The target was an acyl carrier protein from Microbispora.

Target sequence: MDVDALVERINDFIGRHAGHAPESIDTDIFEQGYVSSIFSVNILTWVEKTFGLEVLSEDLRIDNFRTVRSIADFIERKQAASATQ

Starting nanobody, numbered sequentially along the chain: QVQLQESGGGLVQAGGSLRLSCAASGRTFIIDEMGWFRQAPGTEREFVAAIRISDDSTYYADSVKGRFTISIDKAKNTVYLQMNSLKPEDTAVYYCAAFEIERTGWLNVYWGQGTQVTVSS

Structure prediction before any mutation:
């Protein structure tokens, strides 16, 4: 998937829950108060359903979800891992 | 570190109501958020509703918005899910979940045993 398209989808998802998209892809959405930590669960569910990925216990680190960039990077890593099987 | 005990499930006719409870015990001070997930046979576990402990902010899945209400009694460390206008599609095992963000960055999810909700037409 094109990285710009992926970022746009993530921004749309966050914006629907926070009321507006983060100011940049490097904005920490938890520390800047955009969303609470419960949003990590929403991100996980959304990623699994939208991209057909399996999130494993080893993936459950807050750093994977702090920013639009980190979420995009996480999705790309999981997609690449699935493709090499 | 955290134990969750669900109650309130059962059989109800379509259009009816049920109230689920989830009591947390153990190291409850580490819990950042609590919520409910559900799973019907042959499907993935799906998010239903959640509440942030610090400020009572709530979230709902679109499929339940306007029909379900999550609330918390912090003195009892108990979260509730009031389910109104129930539909056969709401039939599932409902799981309570508690979420912890460790200072090390790990997300810990604690699950209850599940309680069956069956909505008959």
């Amino acid at each position: 998937m094109d990285v710009d398209a992926l970022v746009e989808r993530i921004n749309d998802f966050i914006g629907r829950h926070a009321g507006h998209a983060p100011e940049s892809i490097d904005t920490d959405i938890f520390e800047q108060g955009y969303v609470s930590s419960i949003f990590s669960v929403n991100i996980l569910t959304w990623v699994e359903k939208t991209f057909g990925l399996e999130v494993l216990s080893e993936d459950l680190r807050i750093d994977n979800f702090r920013t639009v960039r980190s979420i995009a990077d996480f999705i790309e890593r999981k997609q690449a891992a699935s493709a090499t099987q | 570190q955290v134990q969750l005990q669900e109650s309130g499930g059962g059989l109800v006719q379509a259009g009816g109501s049920l109230r689920l409870s989830c009591a947390a015990s153990g190291r409850t001070f580490i819990i950042d958020e609590m919520g409910w997930f559900r799973q019907a046979p042959g499907t993935e576990r799906e998010f239903v509703a959640a509440i942030r402990i610090s400020d009572d902010s709530t979230y709902y899945a679109d499929s339940v918005k306007g029909r379900f209400t999550i609330s918390i009694d912090k003195a009892k460390n108990t979260v509730y899910l009031q389910m109104n206008s129930l539909k056969p599609e709401d039939t599932a095992v409902y799981y309570c979940a508690a979420f912890e963000i460790e200072r090390t960055g790990w997300l810990n999810v604690y699950w209850g045993q599940g309680t069956q909700v069956t909505v008959s037409s």

All structures and outcomes came from computational prediction, and none was measured in the laboratory.

The first mutant, Ala50Asp + Leu107Ile, scored below the starting nanobody. It added a charge to CDR2 and moved a side-chain branch closer to the backbone in CDR3. Neither design was docked with confidence, so contacts could not explain the difference.

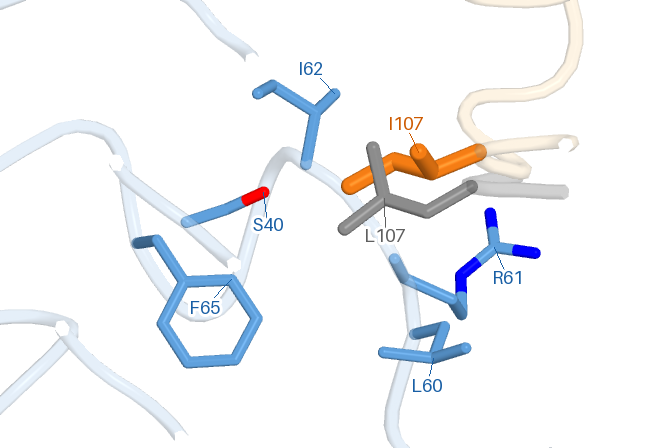
Leu107Ile near target Ser40, Leu60, Arg61, Ile62 and Phe65, with the old side chain gray, the new one orange and target residues blue. The close-ups each come from a single predicted structure, whose polar contacts are dashed; the text goes by what most predictions agree on, which may be fewer bonds.

Glu33Leu + Leu107Gln was expected to hurt relative to the start. CDR1 lost an acid and CDR3 gained a polar amide, but the placement on the target stayed too uncertain to interpret.

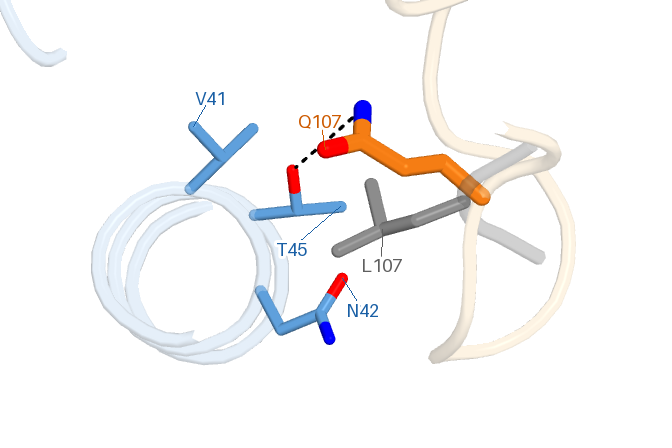
Leu107Gln near target Val41, Asn42 and Thr45, with the old binder superposed on the new pose.

Glu33Phe + Arg52Asn gave a predicted loss. Charged residues in CDR1 and CDR2 became neutral, again without a reliable binding mode, and the start remained the running best.

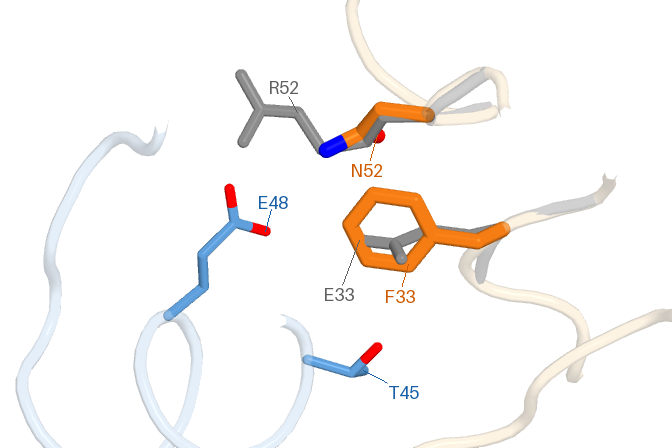
Glu33Phe + Arg52Asn near target Thr45 and Glu48, with the old binder superposed on the new pose.

With Phe29Asp + Trp106Asp, predicted binding was improved, and this mutant became the running best. The nanobody now took up a defined position, with Asp106 in CDR3 forming a salt bridge to target Arg61, a charge pairing that tryptophan could not offer. Asp29 in CDR1 had no consistent partner. The salt bridge was thus the likelier cause, although the changes were not tested apart.

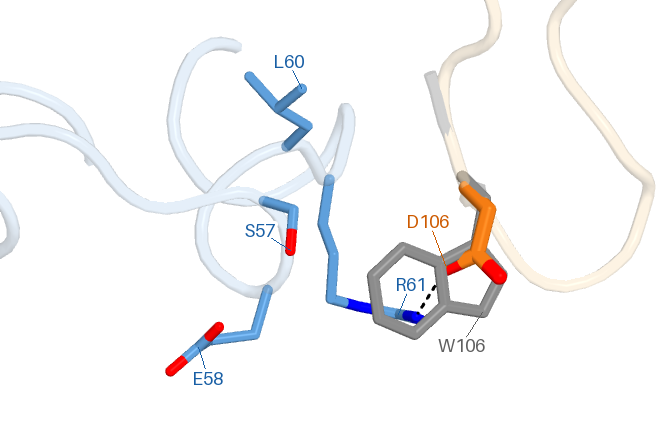
Trp106Asp near target Ser57, Glu58, Leu60 and Arg61.

Ala50Asn + Tyr59Thr + Leu107Ile scored below the new running best and could not be placed reliably. In CDR2, Ala50 had grazed target Ser36 and Ile38, while Tyr59 had lain against target Gly33, Val35 and Ser36. Leu107 had packed against target Leu60, Arg61, Ile62 and Phe65, with a main-chain hydrogen bond to Leu60. Losing the broad ring or reshaping the leucine could each have loosened the fit.

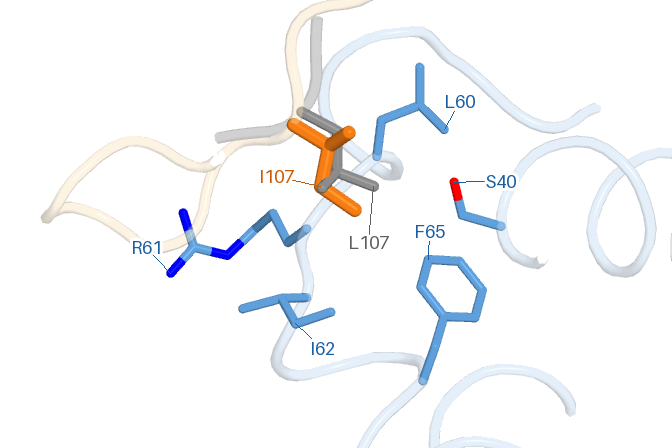
Leu107Ile near target Ser40, Leu60, Arg61, Ile62 and Phe65.

Gly35Asp + Phe99Gln + Thr104Asp was predicted to be severely damaging and left no dependable pose. Gly35 in CDR1 had just reached target Ile38. In CDR3, Phe99 had covered target Ser37 and Ile38, and the Thr104 backbone had hydrogen-bonded to target Arg61. Crowding a charge and an amide around the nonpolar isoleucine was a plausible cause.

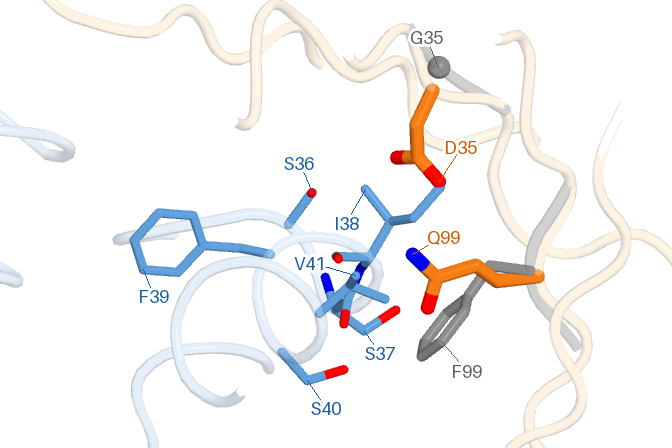
Phe99Gln + Gly35Asp near target Ser36 to Val41, with the mutant superposed on the earlier pose.

Phe99Leu + Arg103Pro brought a large predicted gain and was carried forward. Leu99 packed against target Ser37 and Ile38 as the phenylalanine had, position 103 had no lasting contact before or after, and binder Glu33 lost a hydrogen bond to target Ser36. The contacts therefore did not account for the gain. Leucine may have fitted more comfortably, or proline may have stiffened CDR3 in a useful shape.

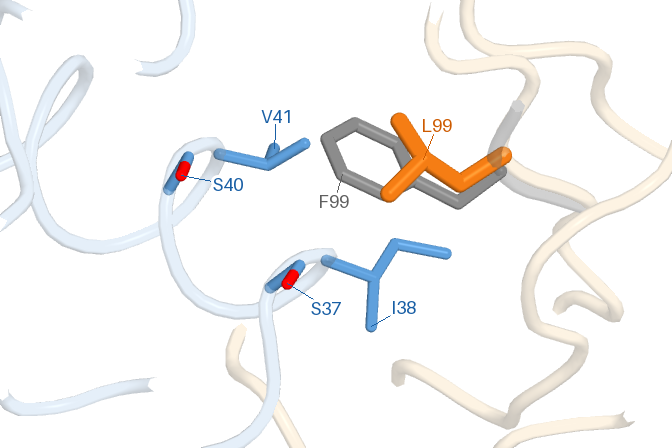
Phe99Leu near target Ser37, Ile38, Ser40 and Val41.

Leu107Asp + Val109Tyr scored far below the running best. Asp107 hydrogen-bonded to the backbone of target Ile62 but, of the leucine's packing partners, kept only that residue. The main-chain bonds from binder residues 104, 105 and 107 to target Arg61, Ile62 and Leu60, respectively, disappeared. Tyr109 extended the valine's contact with target Val41 to Ile38 and Leu60 and hydrogen-bonded to target Ser40, which apparently could not offset the disrupted CDR3 pairing.

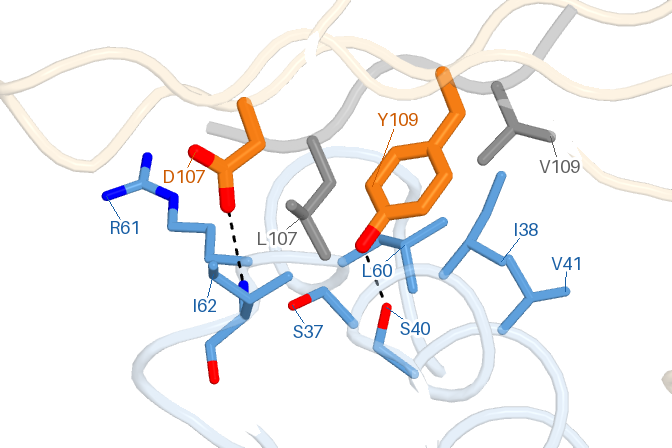
Leu107Asp + Val109Tyr near target Ser37, Ile38, Ser40, Val41 and Leu60 to Ile62.

For Ala97Glu + Ile101Asn, predicted binding was sharply reduced and the docking became uncertain. Both changes lay in CDR3, where Ala97 had brushed target Ile38 and Ile101 had rested on target Ile62. These hydrophobic neighbors probably offered a charge or an amide little in return for shedding water.

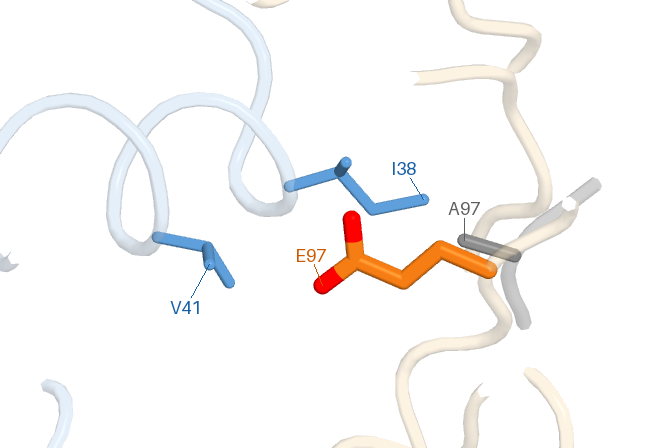
Ala97Glu near target Ile38 and Val41.

Ile101Leu + Val109Pro was expected to hurt. The new residues still met target Ile62 and Val41, respectively. In the framework, binder Phe37 gained contact with target Asn42, while binder Glu44 left target Thr45. This small rearrangement gave no clear explanation, though proline may have strained the base of CDR3.

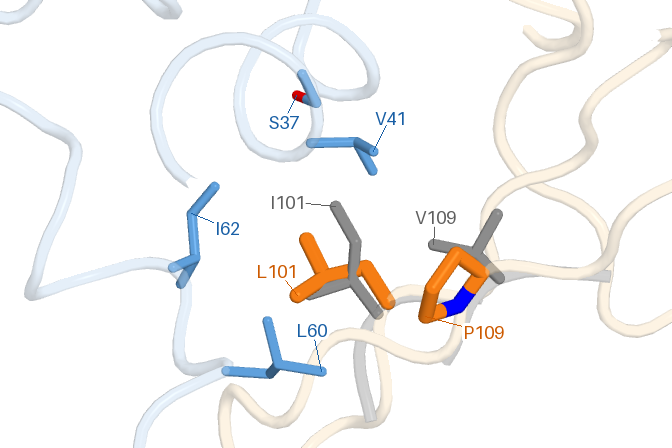
Val109Pro + Ile101Leu near target Ser37, Val41, Leu60 and Ile62.

A large predicted loss followed Leu99Phe + Thr104Lys + Asp106Ala. Phe99 kept the leucine's partners, Lys104 kept the backbone bond to target Arg61, and binder Glu33 regained its bond to target Ser36. Ala106, however, only skimmed target Leu60 and Arg61. Removing the salt bridge while placing a positive charge near the arginine probably contributed, as might the return to phenylalanine.

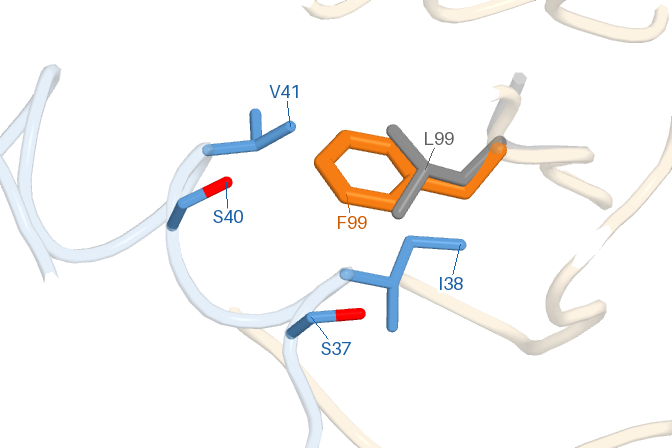
Leu99Phe near target Ser37, Ile38, Ser40 and Val41.

Tyr59Phe + Glu102Leu + Asn108Val scored above the running best and replaced it. Phe59 covered target Gly33, Val35 and Ser36 just as tyrosine had, suggesting that the hydroxyl was dispensable. CDR3 positions 102 and 108 made no persistent target contact in either design, and binder Val109 drew away from target Val41. The contacts left the gain unexplained.

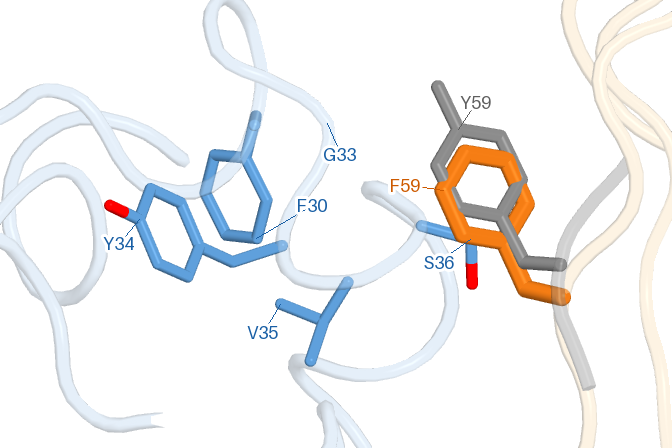
Tyr59Phe near target Phe30 and Gly33 to Ser36.

Leu99Pro + Gly105Phe was expected to hurt considerably. Pro99 kept target Ile38 but lost Ser37. Phe105 preserved the glycine's main-chain bond to target Ile62 and added packing against target Ile62 and Asp63. However, binder Leu107 no longer packed against target Arg61 and Ile62, and framework Phe47 lost its packing on target Asn42. Either change could have distorted CDR3.

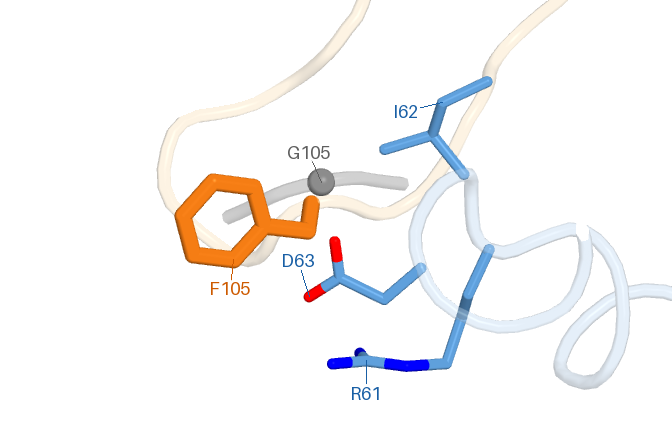
Gly105Phe near target Arg61, Ile62 and Asp63.

Glu33Asp + Phe59Lys was predicted to be strongly damaging. Glu33 had packed against target Ser36 and Ser37 and hydrogen-bonded to the Ser37 side chain and the backbone of target Ser37 and Ile38. Such exposed groups at the start of a helix suit a carboxylate, but Asp33, one carbon shorter, scarcely reached them. Lys59 bonded to the backbone of target Gly33 but gave up target Val35. Binder Leu107 and Val109 gained packing while Glu44 and Phe47 lost some, suggesting a shifted fit.

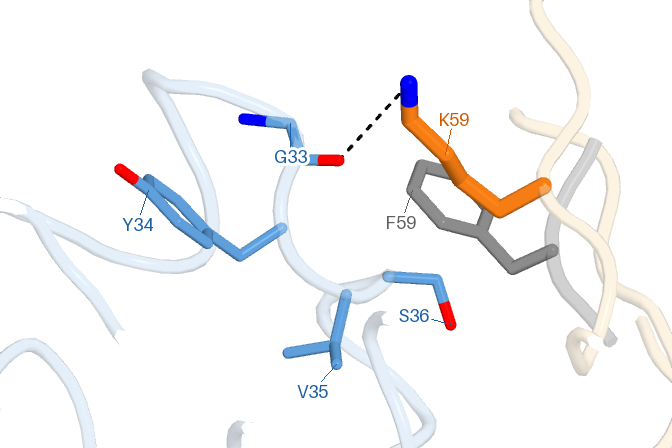
Phe59Lys near target Gly33, Tyr34, Val35 and Ser36.

Glu33Asn + Thr104Ile also scored far below the running best, with no trustworthy docking. Asparagine lacked both the reach and the charge that Glu33 had brought to target Ser37 and Ile38. That seemed the likelier cause, since Thr104 had bonded to target Arg61 through its backbone, although an effect of the isoleucine could not be excluded.

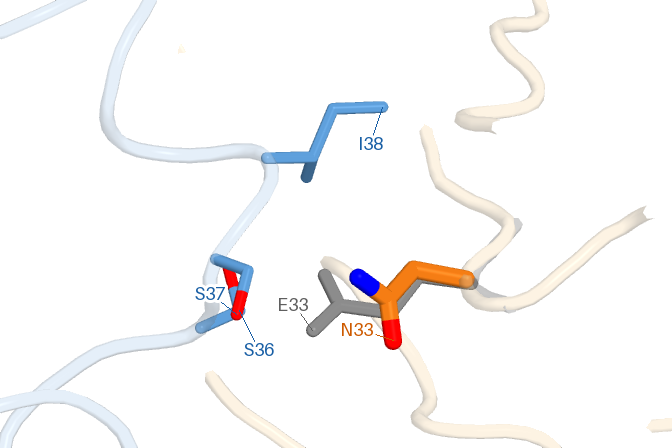
Glu33Asn near target Ser36, Ser37 and Ile38, with the mutant superposed on the earlier pose.

With Ser57Ala + Glu100His + Leu107Met, predicted binding was essentially unchanged, and the running best was retained. Positions 57 in CDR2 and 100 in CDR3 made no stable target contact. Met107, flexible and nonpolar, reproduced the leucine's packing and main-chain bond and also reached target Ser40. Binder Val109 picked up target Ile38, while binder Glu33, Phe47 and Arg52 lost contacts with target Ser36, Asn42 and Phe30, respectively.

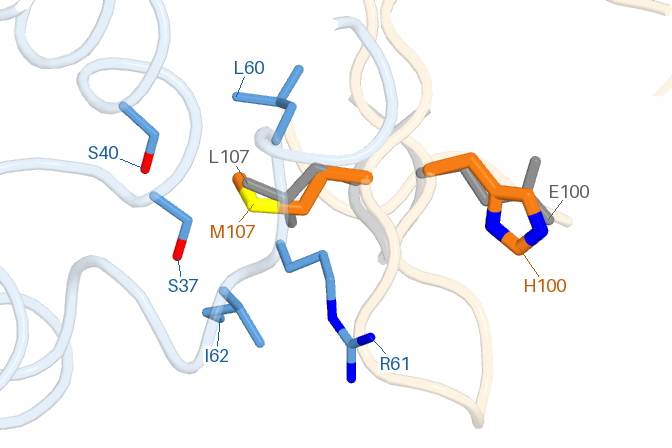
Leu107Met + Glu100His near target Ser37, Ser40, Leu60, Arg61 and Ile62.

Gly105Ser + Leu107His produced a steep predicted loss, although both positions kept their main-chain bonds. His107 hydrogen-bonded to target Ser40 and packed against target Ser37, Leu60 and Ile62, but no longer against Arg61. A polar ring may have suited this largely hydrophobic patch poorly, or the loop may have needed the backbone freedom of glycine.

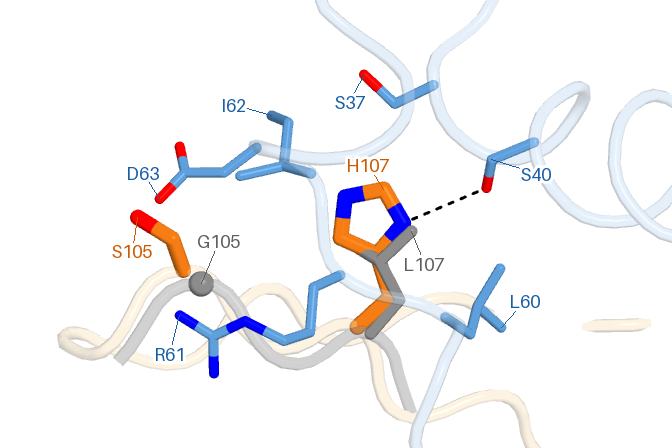
Leu107His + Gly105Ser near target Ser37, Ser40 and Leu60 to Asp63.

Ala50Gly + Gly105Gln was predicted to be highly damaging. Gly50 gave up the alanine's light contact with target Ser36 and Ile38. Gln105 kept the main-chain bond to target Ile62 and packed against it, and binder Val109 regained target Val41. These contacts did not explain so large a loss. Every mutant replacing Gly105 scored far lower, hinting at a conformational role for glycine, but each carried a second change.

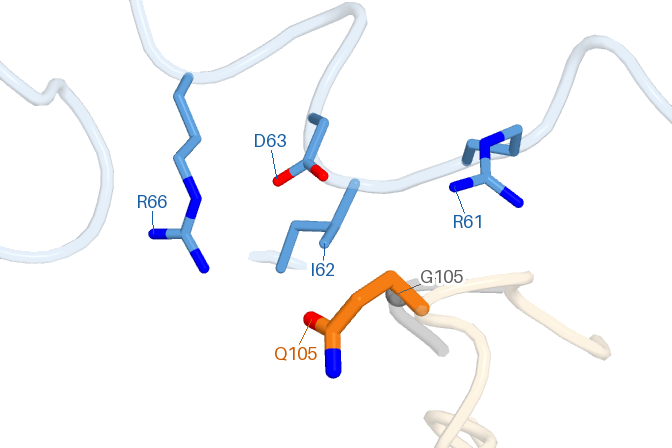
Gly105Gln near target Arg61, Ile62, Asp63 and Arg66.

The best design overall carried Phe29Asp + Tyr59Phe + Phe99Leu + Glu102Leu + Arg103Pro + Trp106Asp + Asn108Val. It scored far above the start, and its interface was predicted with confidence.

Final nanobody: QVQLQESGGGLVQAGGSLRLSCAASGRTDIIDEMGWFRQAPGTEREFVAAIRISDDSTFYADSVKGRFTISIDKAKNTVYLQMNSLKPEDTAVYYCAALEILPTGDLVVYWGQGTQVTVSS

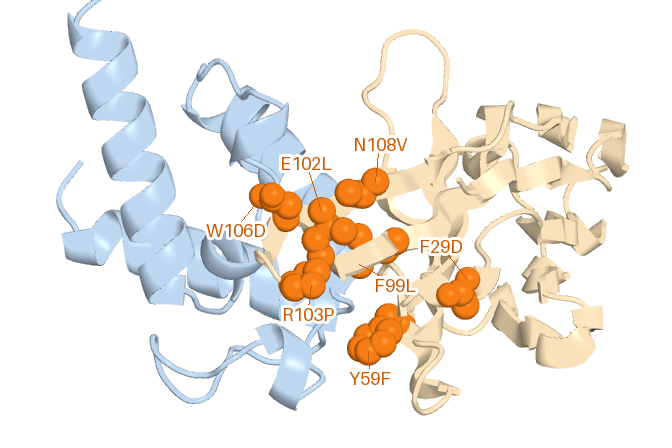
The final complex, with the target pale blue, the binder pale orange and side chains that differ from the start as orange spheres.

The predictions favored a binder that gripped two parts of this target. At the Leu60 to Ile62 segment, they favored CDR3 backbone hydrogen bonds from positions 104, 105 and 107, with glycine at 105, an acid at 106 to pair with target Arg61, and leucine or methionine at 107. At the helix beginning with target Ser37, they favored a full-length glutamate at binder position 33 and leucine at 99, beside target Ile38. Binder Phe59 covered the preceding target loop, and binder Arg52 bonded to the backbone of target Phe30. Framework Phe37, Phe47 and Trp111 together supplied aromatic packing along target Ile38 to Asn42, and framework Glu44 met target Thr45.

The predictions disfavored mutants that placed polar or charged groups against target Ile38 and Ile62, shortened or neutralized binder Glu33, removed the ring at 59 or the acid at 106, or put a side chain at 105. Added contacts did not make up for such changes. Because every mutant combined several changes, these preferences for individual positions remained inferences.